# Antibody Fv changes against 50S ribosomal protein L11 methyltransferase

The target is 50S ribosomal protein L11 methyltransferase from a Chloroflexota bacterium.

Target sequence: MKIDLYIARGDAIAEDALTVIAEGASSAGLDDAAIETIEVASDDEARALRCLGSPTIRVEGLDIEYGEREPPETTSGDRYYSTPEGWRRLPTAGMVAFAIRETRARLGGGS

Starting Fv, with the heavy chain (HC) and light chain (LC) each numbered sequentially: VH: QVQLVQSGAELKKPGSSVKVSCKASGYNIKLHPMNWVKQAPGQGLEWIGRIFALLGSTHYNQDFKDKATLTVDKSTNTAYMELSSLRSEDTAVYYCARKQYGALSDWGQGTLVTVSS VL: DIQMTQSPSTLSASVGDRVTITCKASENVGSYLSWYQQKPGKAPKLLIYGASNLYTGVPSRFSGSGSGTDFTLTISSLQPDDFATYYCGQSNSYPLTFGQGTKVEVK

In silico complex, binder last:
Amino acid sequence: MKIDLYIARGDAIAEDALTVIAEGASSAGLDDAAIETIEVASDDEARALRCLGSPTIRVEGLDIEYGEREPPETTSGDRYYSTPEGWRRLPTAGMVAFAIRETRARLGGGS
Amino acid sequence: QVQLVQSGAELKKPGSSVKVSCKASGYNIKLHPMNWVKQAPGQGLEWIGRIFALLGSTHYNQDFKDKATLTVDKSTNTAYMELSSLRSEDTAVYYCARKQYGALSDWGQGTLVTVSS
Amino acid sequence: DIQMTQSPSTLSASVGDRVTITCKASENVGSYLSWYQQKPGKAPKLLIYGASNLYTGVPSRFSGSGSGTDFTLTISSLQPDDFATYYCGQSNSYPLTFGQGTKVEVK
């Protein structure tokens, strides 16, 4: 299962984002998840990569928040997630785990 | 509960080396950057570097890149810092600290390294 | 490197006082600012992360504010347990850097 992390160039959140993804994957039973970090250097690159802000996280190509219903707007700027603690620059590990479980069910349950 | 337990105090001669251990429990050391911090007697905090085993990468403070070497043993959940070519100005307490939430959230108890002739 | 300047260096206070410590970064660090407490012979403890988020188990009398370059730690009503040295630290860029510390001592 592939996980892609989109991070604006120089965004200090990158290491915390990787930790949250790895914690979520571990809690969803996904051993040694393949996490690819994609640097986004400009708004033009954000448009080309469909970056919804830094950090953007996709599991098998689907955004963990929006799934197949991604908004058309792109940016290399800061992204915020609605969490139980309020708006944060990171999703919870639980949000990541949920996206992984939903993806596993879709791929395994397609029969 | 997260806990970082460091190896004991060391008394060293100038020119020798020392390896300080930092054993983690309550989490997988691979998942969070492990940082090392120096505190000389009566002084503030100075960041040495960090190792992020998830990425297989290290970052050193330029002042320490020829002094310190950071490693992780994932099988024992233990981080190490080796200081080489010890001098009297290396006398300090050395801390390991886990980075979480953009901050050093959990600290070891510290290891006093004394370098004397 | 980003320099972190704390003020004051030493502060004399009594139990019940409102204590304010400031931290100034030489460059914009956004909200990547943390506050730590250290007592003699002990490791630092995280109090505040992300400029204003209270770390788990930290008493609610501690609060942090600010963004960019100017940050404040406030202790609303100083308790005997709060006599210690306080450090700010930034994690916006490597190397991580700390303020020189503020010693809060009994009046």

All structures and binding effects here are computed, and none has been observed experimentally.

## HC F52N+Q100R

Per the model, HC F52N+Q100R probably impairs recognition severely. In the starting design, HC F52 rests against target E15 and HC Q100 only grazes target D16. The mutant has no reliable pose, so losing the aromatic ring is a plausible cause but an unproven one.

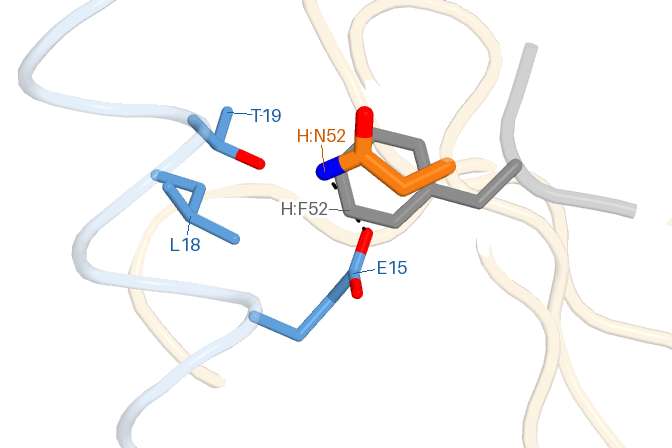
HC F52N near target E15, L18 and T19, with old side chains gray, new ones orange and target residues blue. Each close-up shows one of several predicted models, with close polar atoms joined by dashes; the text follows the consensus of the predictions, so the two can differ.

## HC L55I and LC Y32R+S91P+N92S

With HC L55I and LC Y32R+S91P+N92S in place, predicted engagement is far worse than for the current lead, and the pose is uncertain. HC L55 normally touches target L18, while LC S91 and N92 skim target A12. LC Y32 covers target A12 and I13 and hydrogen-bonds to D11 and R89, so an arginine there might be repelled by R89.

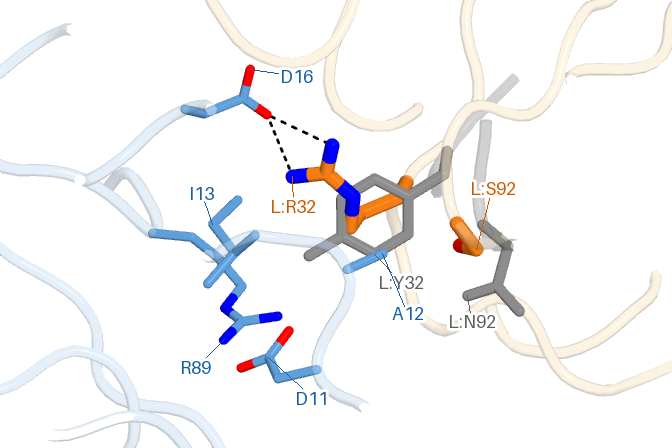
LC Y32R+N92S beside target D11, A12, I13, D16 and R89.

## HC K30G+R50W

The sequence containing HC K30G+R50W is predicted to bind much more loosely. HC position 30 has no stable contact either way. In CDR-H2, R50 forms a salt bridge with target E15, whereas tryptophan merely lies against E15 and L18. The pose shifts, and despite some new contacts, HC L31 and H32 lose their hydrogen bonds to target T19 and E23.

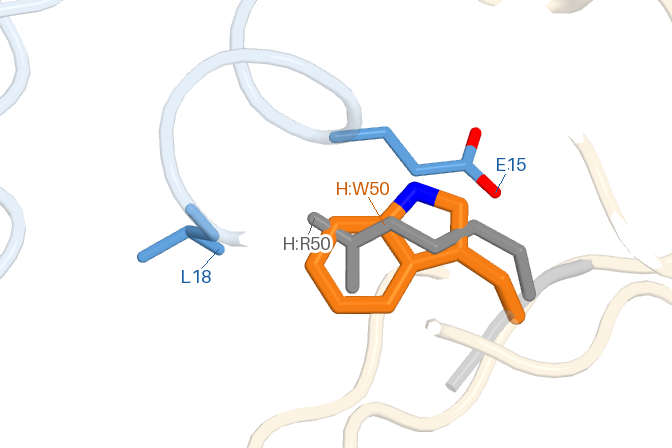
HC R50W with target E15 and L18, the old binder overlaid on the new pose.

## HC P33S+F52D

For HC P33S+F52D, the computed binding call is greatly weakened. Both original residues sit against target E15. No trustworthy pose emerges, but an aspartate beside that glutamate could well be repulsive.

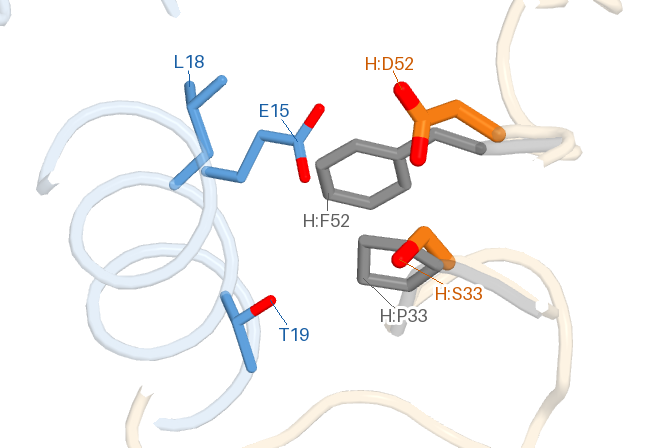
HC P33S+F52D overlaid on the earlier pose, with target E15, L18 and T19.

## HC L31P+F52D and LC Y32F+Y94G

Judged against the current lead, HC L31P+F52D with LC Y32F+Y94G has a far looser predicted hold. Besides repeating the aspartate, it alters HC L31, whose backbone hydrogen-bonds to target T19. It also removes the groups that link LC Y32 to target D11 and R89, and LC Y94 to target E15. With no dependable pose, these effects cannot be separated.

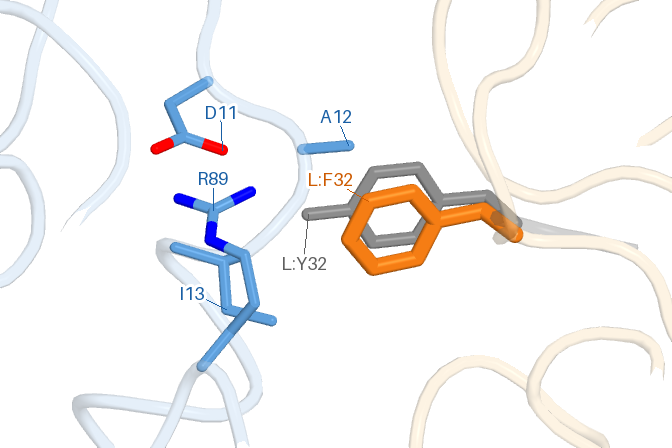
LC Y32F overlaid on the earlier pose, with target D11, A12, I13 and R89.

## HC K99E+Q100K and LC S91R+N92T

The model suggests that HC K99E+Q100K with LC S91R+N92T badly damages recognition, and it cannot place the mutant reliably. K99 in CDR-H3 forms a salt bridge with target E15, while the other original residues only brush target D16 or A12. Reversing its charge is the natural suspect.

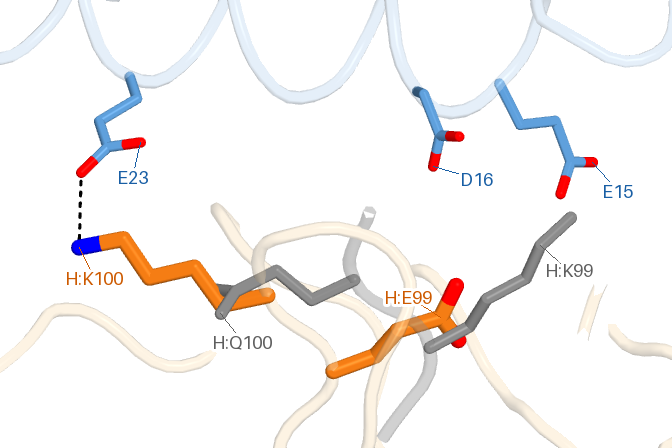
HC K99E+Q100K near target E15, D16 and E23.

## HC R50N+Y101H

With HC R50N+Y101H, the target is expected to be engaged far less well, and the pose is unresolved. HC Y101 hardly reaches target D16, so the likelier problem is that short, neutral asparagine cannot replace the salt bridge from HC R50 to target E15.

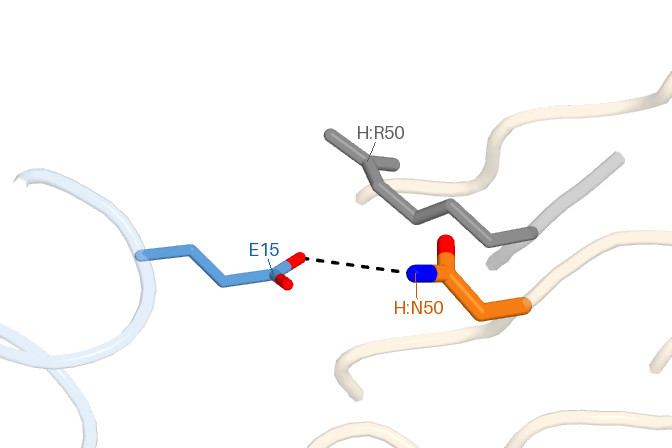
HC R50N beside target E15.

## HC Y101H and LC Y94V

The mutant carrying HC Y101H and LC Y94V is predicted to bind more loosely. HC H101 grazes target D16 just as tyrosine does. In CDR-L3, valine cannot supply the hydrogen bond from Y94 to target E15, which may explain the decline. HC L54 also loses contact with target L18.

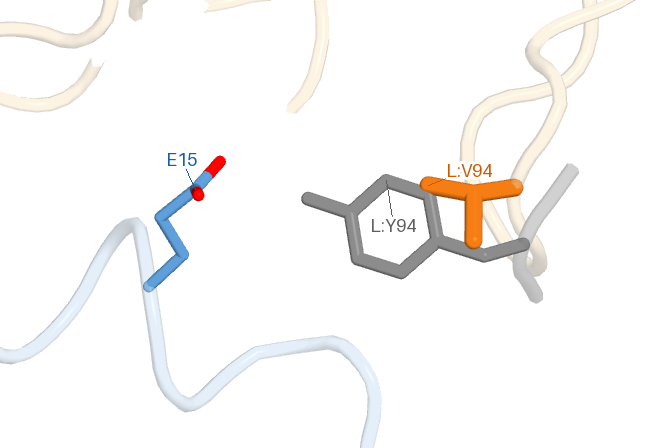
LC Y94V beside target E15.

## HC P33R and LC N53F

HC P33R with LC N53F gets a binding prediction of much weaker, without a credible pose. HC P33 sits against target E15, and LC N53 only skims target R88. Arginine near a glutamate sounds attractive, but it may crowd a site already served by HC R50 and K99.

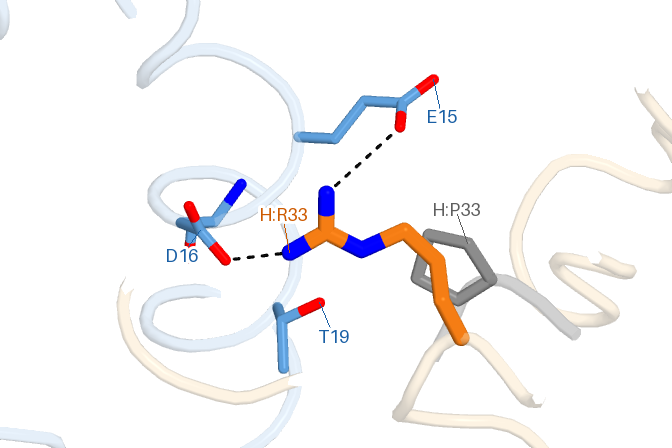
HC P33R near target E15, D16 and T19.

## HC G102P and LC Y94N

Against the current lead, HC G102P with LC Y94N has a much looser modelled grip. Proline has no backbone NH, and the hydrogen bond from HC G102 to target D16 disappears. LC N94 loses the bond to target E15, and HC K99 switches its salt bridge from E15 to D16. New packing by HC Y101 on target I13 and D16 apparently fails to compensate.

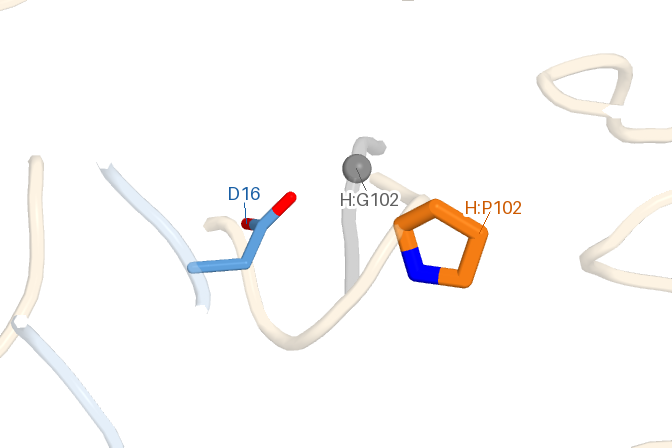
HC G102P beside target D16.

## LC Y32F+S93D

Per the model, LC Y32F+S93D probably enhances recognition, and it becomes the current lead. In CDR-L1, F32 stays against target A12 and I13 but gives up the hydrogen bonds to D11 and R89, suggesting that the ring matters more than the hydroxyl. LC position 93 has no stable contact before or after, so the contacts leave the gain unexplained.

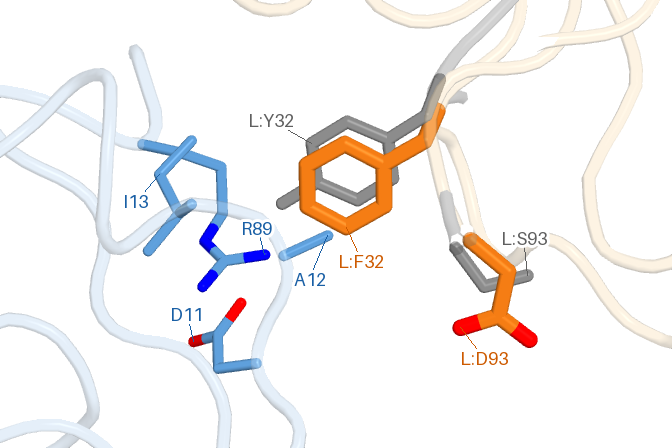
LC Y32F+S93D with target D11, A12, I13 and R89.

## HC P33F and LC Y94H

With HC P33F and LC Y94H added, predicted engagement is better, and both changes carry forward. In the preceding lead, P33 in CDR-H1 only brushes target E15 and T19. Phenylalanine reaches across E15 and L18, plausibly filling spare room along the helix, while LC H94 preserves the hydrogen bond to E15.

The neighbors adjust too. HC F52 moves from target E15 to L18, and HC L31 trades its contacts with target T19 and E23 for S26.

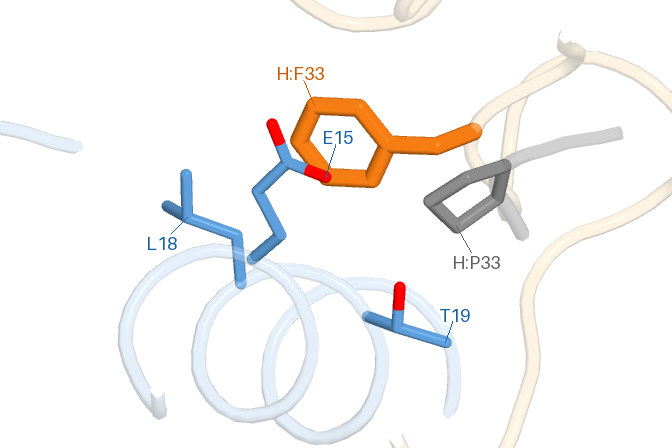
HC P33F with target E15, L18 and T19.

## HC H32Y+R50L+L54F and LC F32K

The sequence with HC H32Y+R50L+L54F and LC F32K is expected to bind far less tightly. HC Y32 keeps the hydrogen bond to target E23, and HC F54 extends from target A22 to A33 and I35. However, HC L50 forfeits the E15 salt bridge, and LC K32 leaves target I13 and brings a positive charge near R89. These costs seem to outweigh the extra packing.

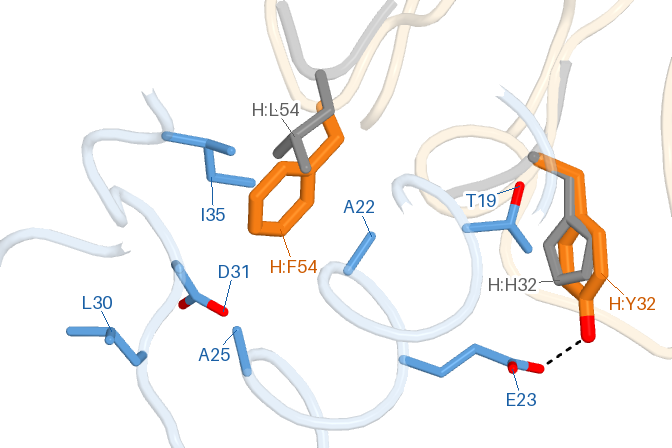
HC L54F+H32Y with target T19, A22, E23, A25, L30, D31 and I35.

## HC R50K+G102R

The computed call for HC R50K+G102R is sharply weakened binding, with no convincing pose. Lysine keeps the charge facing target E15 but changes its reach and geometry. Arginine adds bulk where HC G102 brings its backbone up to target D16. Either could be responsible.

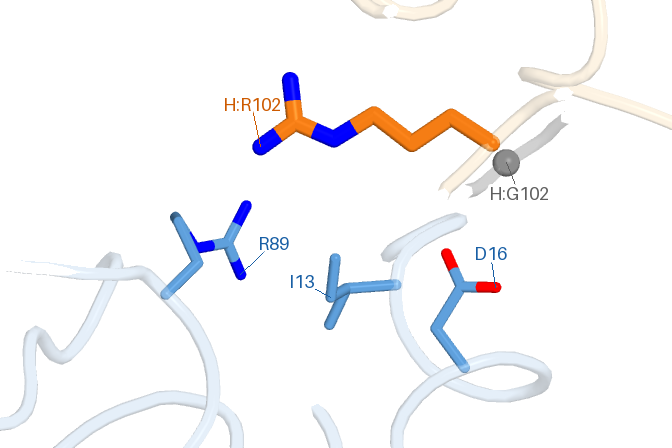
HC G102R near target I13, D16 and R89.

## HC G56D+Y101E and LC G30R+N92S

Compared with the current lead, HC G56D+Y101E with LC G30R+N92S has a firmer predicted hold, so all four changes are kept. LC G30 has no stable contact, but R30 forms salt bridges with target loop residues D11 and D78, despite lying near R89. That is the likeliest source of the gain, though it is not tested alone. HC D56 stays out of steady contact, HC E101 still grazes target D16, and LC S92 skims target G10 and A12.

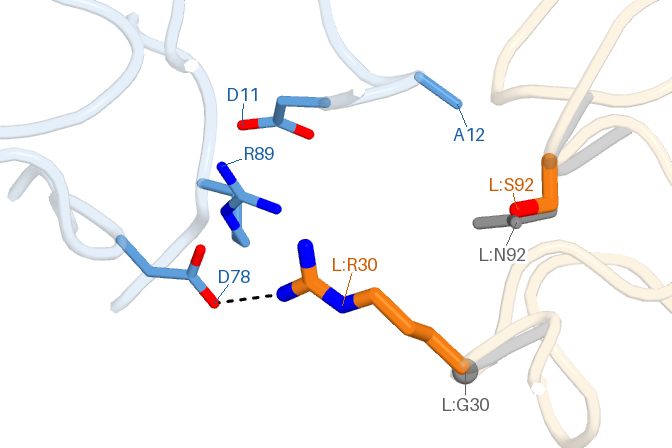
LC G30R+N92S with target D11, A12, D78 and R89.

## HC F33W+R50K and LC S91A+S92V

According to the model, HC F33W+R50K with LC S91A+S92V probably impairs recognition heavily. HC W33 gains a hydrogen bond to the backbone of target E15 but loses L18. HC K50 retains the E15 salt bridge, and both LC residues still only brush target A12. These modest differences do not fully explain so large a drop.

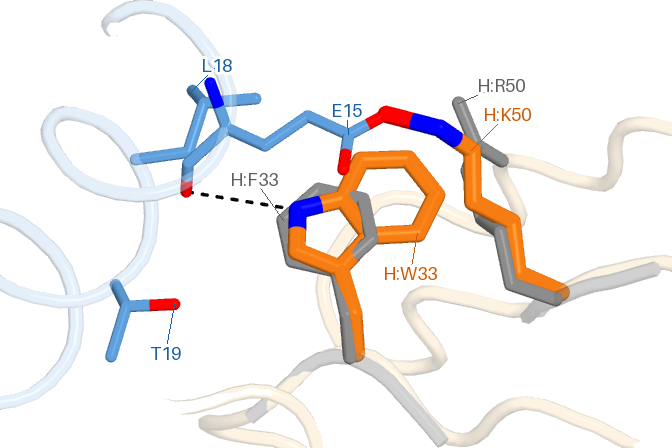
HC F33W+R50K with target E15, L18 and T19.

## HC F33H and LC F32G

With HC F33H and LC F32G, modelled engagement is far worse. HC H33 still lies against target E15 and L18, though it is more polar. LC G32 abandons the packing on target A12 and I13, and LC R30 loses its salt bridge to D11. The missing LC ring looks like the larger cost.

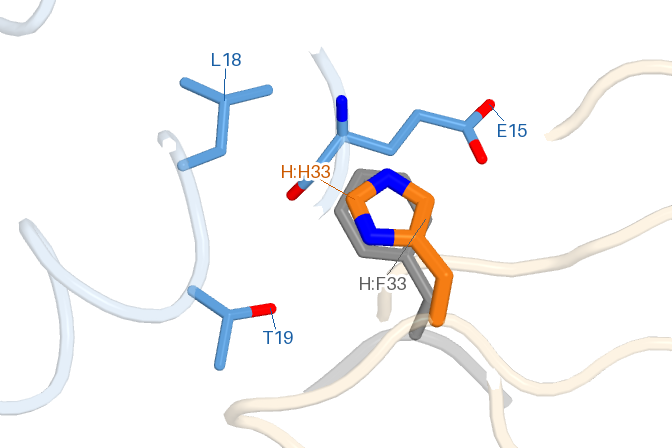
HC F33H with target E15, L18 and T19.

## HC F52H+G102H

The HC F52H+G102H sequence is predicted to bind much more loosely. HC H102 keeps the backbone bond to target D16, adds a side-chain bond to it and touches I13. But the pose shifts, and HC H52 leaves target L18 and only grazes A22. Extra polar contacts apparently cannot offset that disruption.

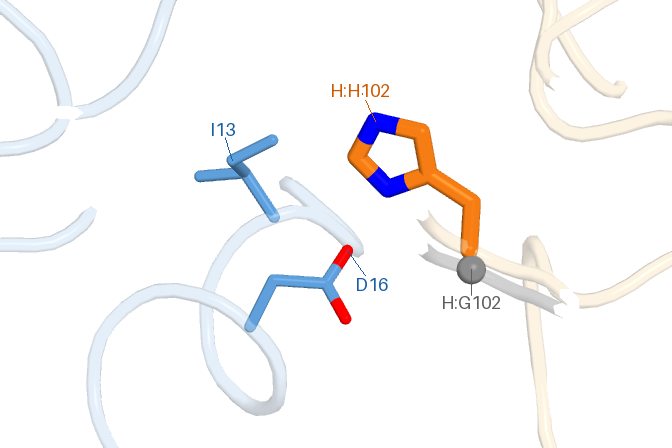
HC G102H with target I13 and D16.

## The overall best and what the target wants

The best design combines HC P33F+G56D+Y101E with LC G30R+Y32F+N92S+S93D+Y94H. It is predicted to bind far better than the start, with a confidently modelled interface.

Final sequence: VH: QVQLVQSGAELKKPGSSVKVSCKASGYNIKLHFMNWVKQAPGQGLEWIGRIFALLDSTHYNQDFKDKATLTVDKSTNTAYMELSSLRSEDTAVYYCARKQEGALSDWGQGTLVTVSS VL: DIQMTQSPSTLSASVGDRVTITCKASENVRSFLSWYQQKPGKAPKLLIYGASNLYTGVPSRFSGSGSGTDFTLTISSLQPDDFATYYCGQSSDHPLTFGQGTKVEVK

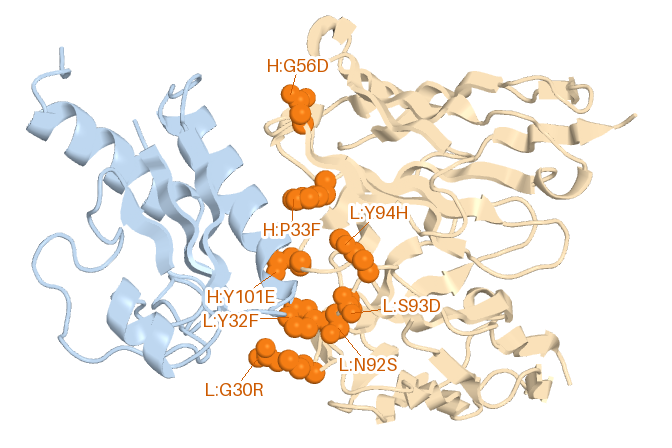
The final complex, with the target pale blue, the binder pale orange and side chains that differ from the start as orange spheres.

The predictions favor surrounding target E15 with positive charges from HC R50 and K99 and a hydrogen-bonding ring, histidine or tyrosine, at LC 94. Elsewhere they favor glycine at HC 102 for the backbone bond to target D16, HC H32 against target T19 and E23, and arginine at LC 30 for target D11 and D78.

For packing, they favor phenylalanine at HC 33 and 52 over target L18, and at LC 32 over target A12 and I13. Leucines at HC 31, 54 and 55 cover target A22, S26 and I35.

Every mutant here changes several residues, so the warnings are inferences. The predictions argue against replacing HC R50, even with lysine, reversing the charge at HC 99, making HC 52 polar or enlarging HC G102. They also disfavor glycine or a positive charge at LC 32, and any LC 94 residue that loses the hydrogen bond to target E15.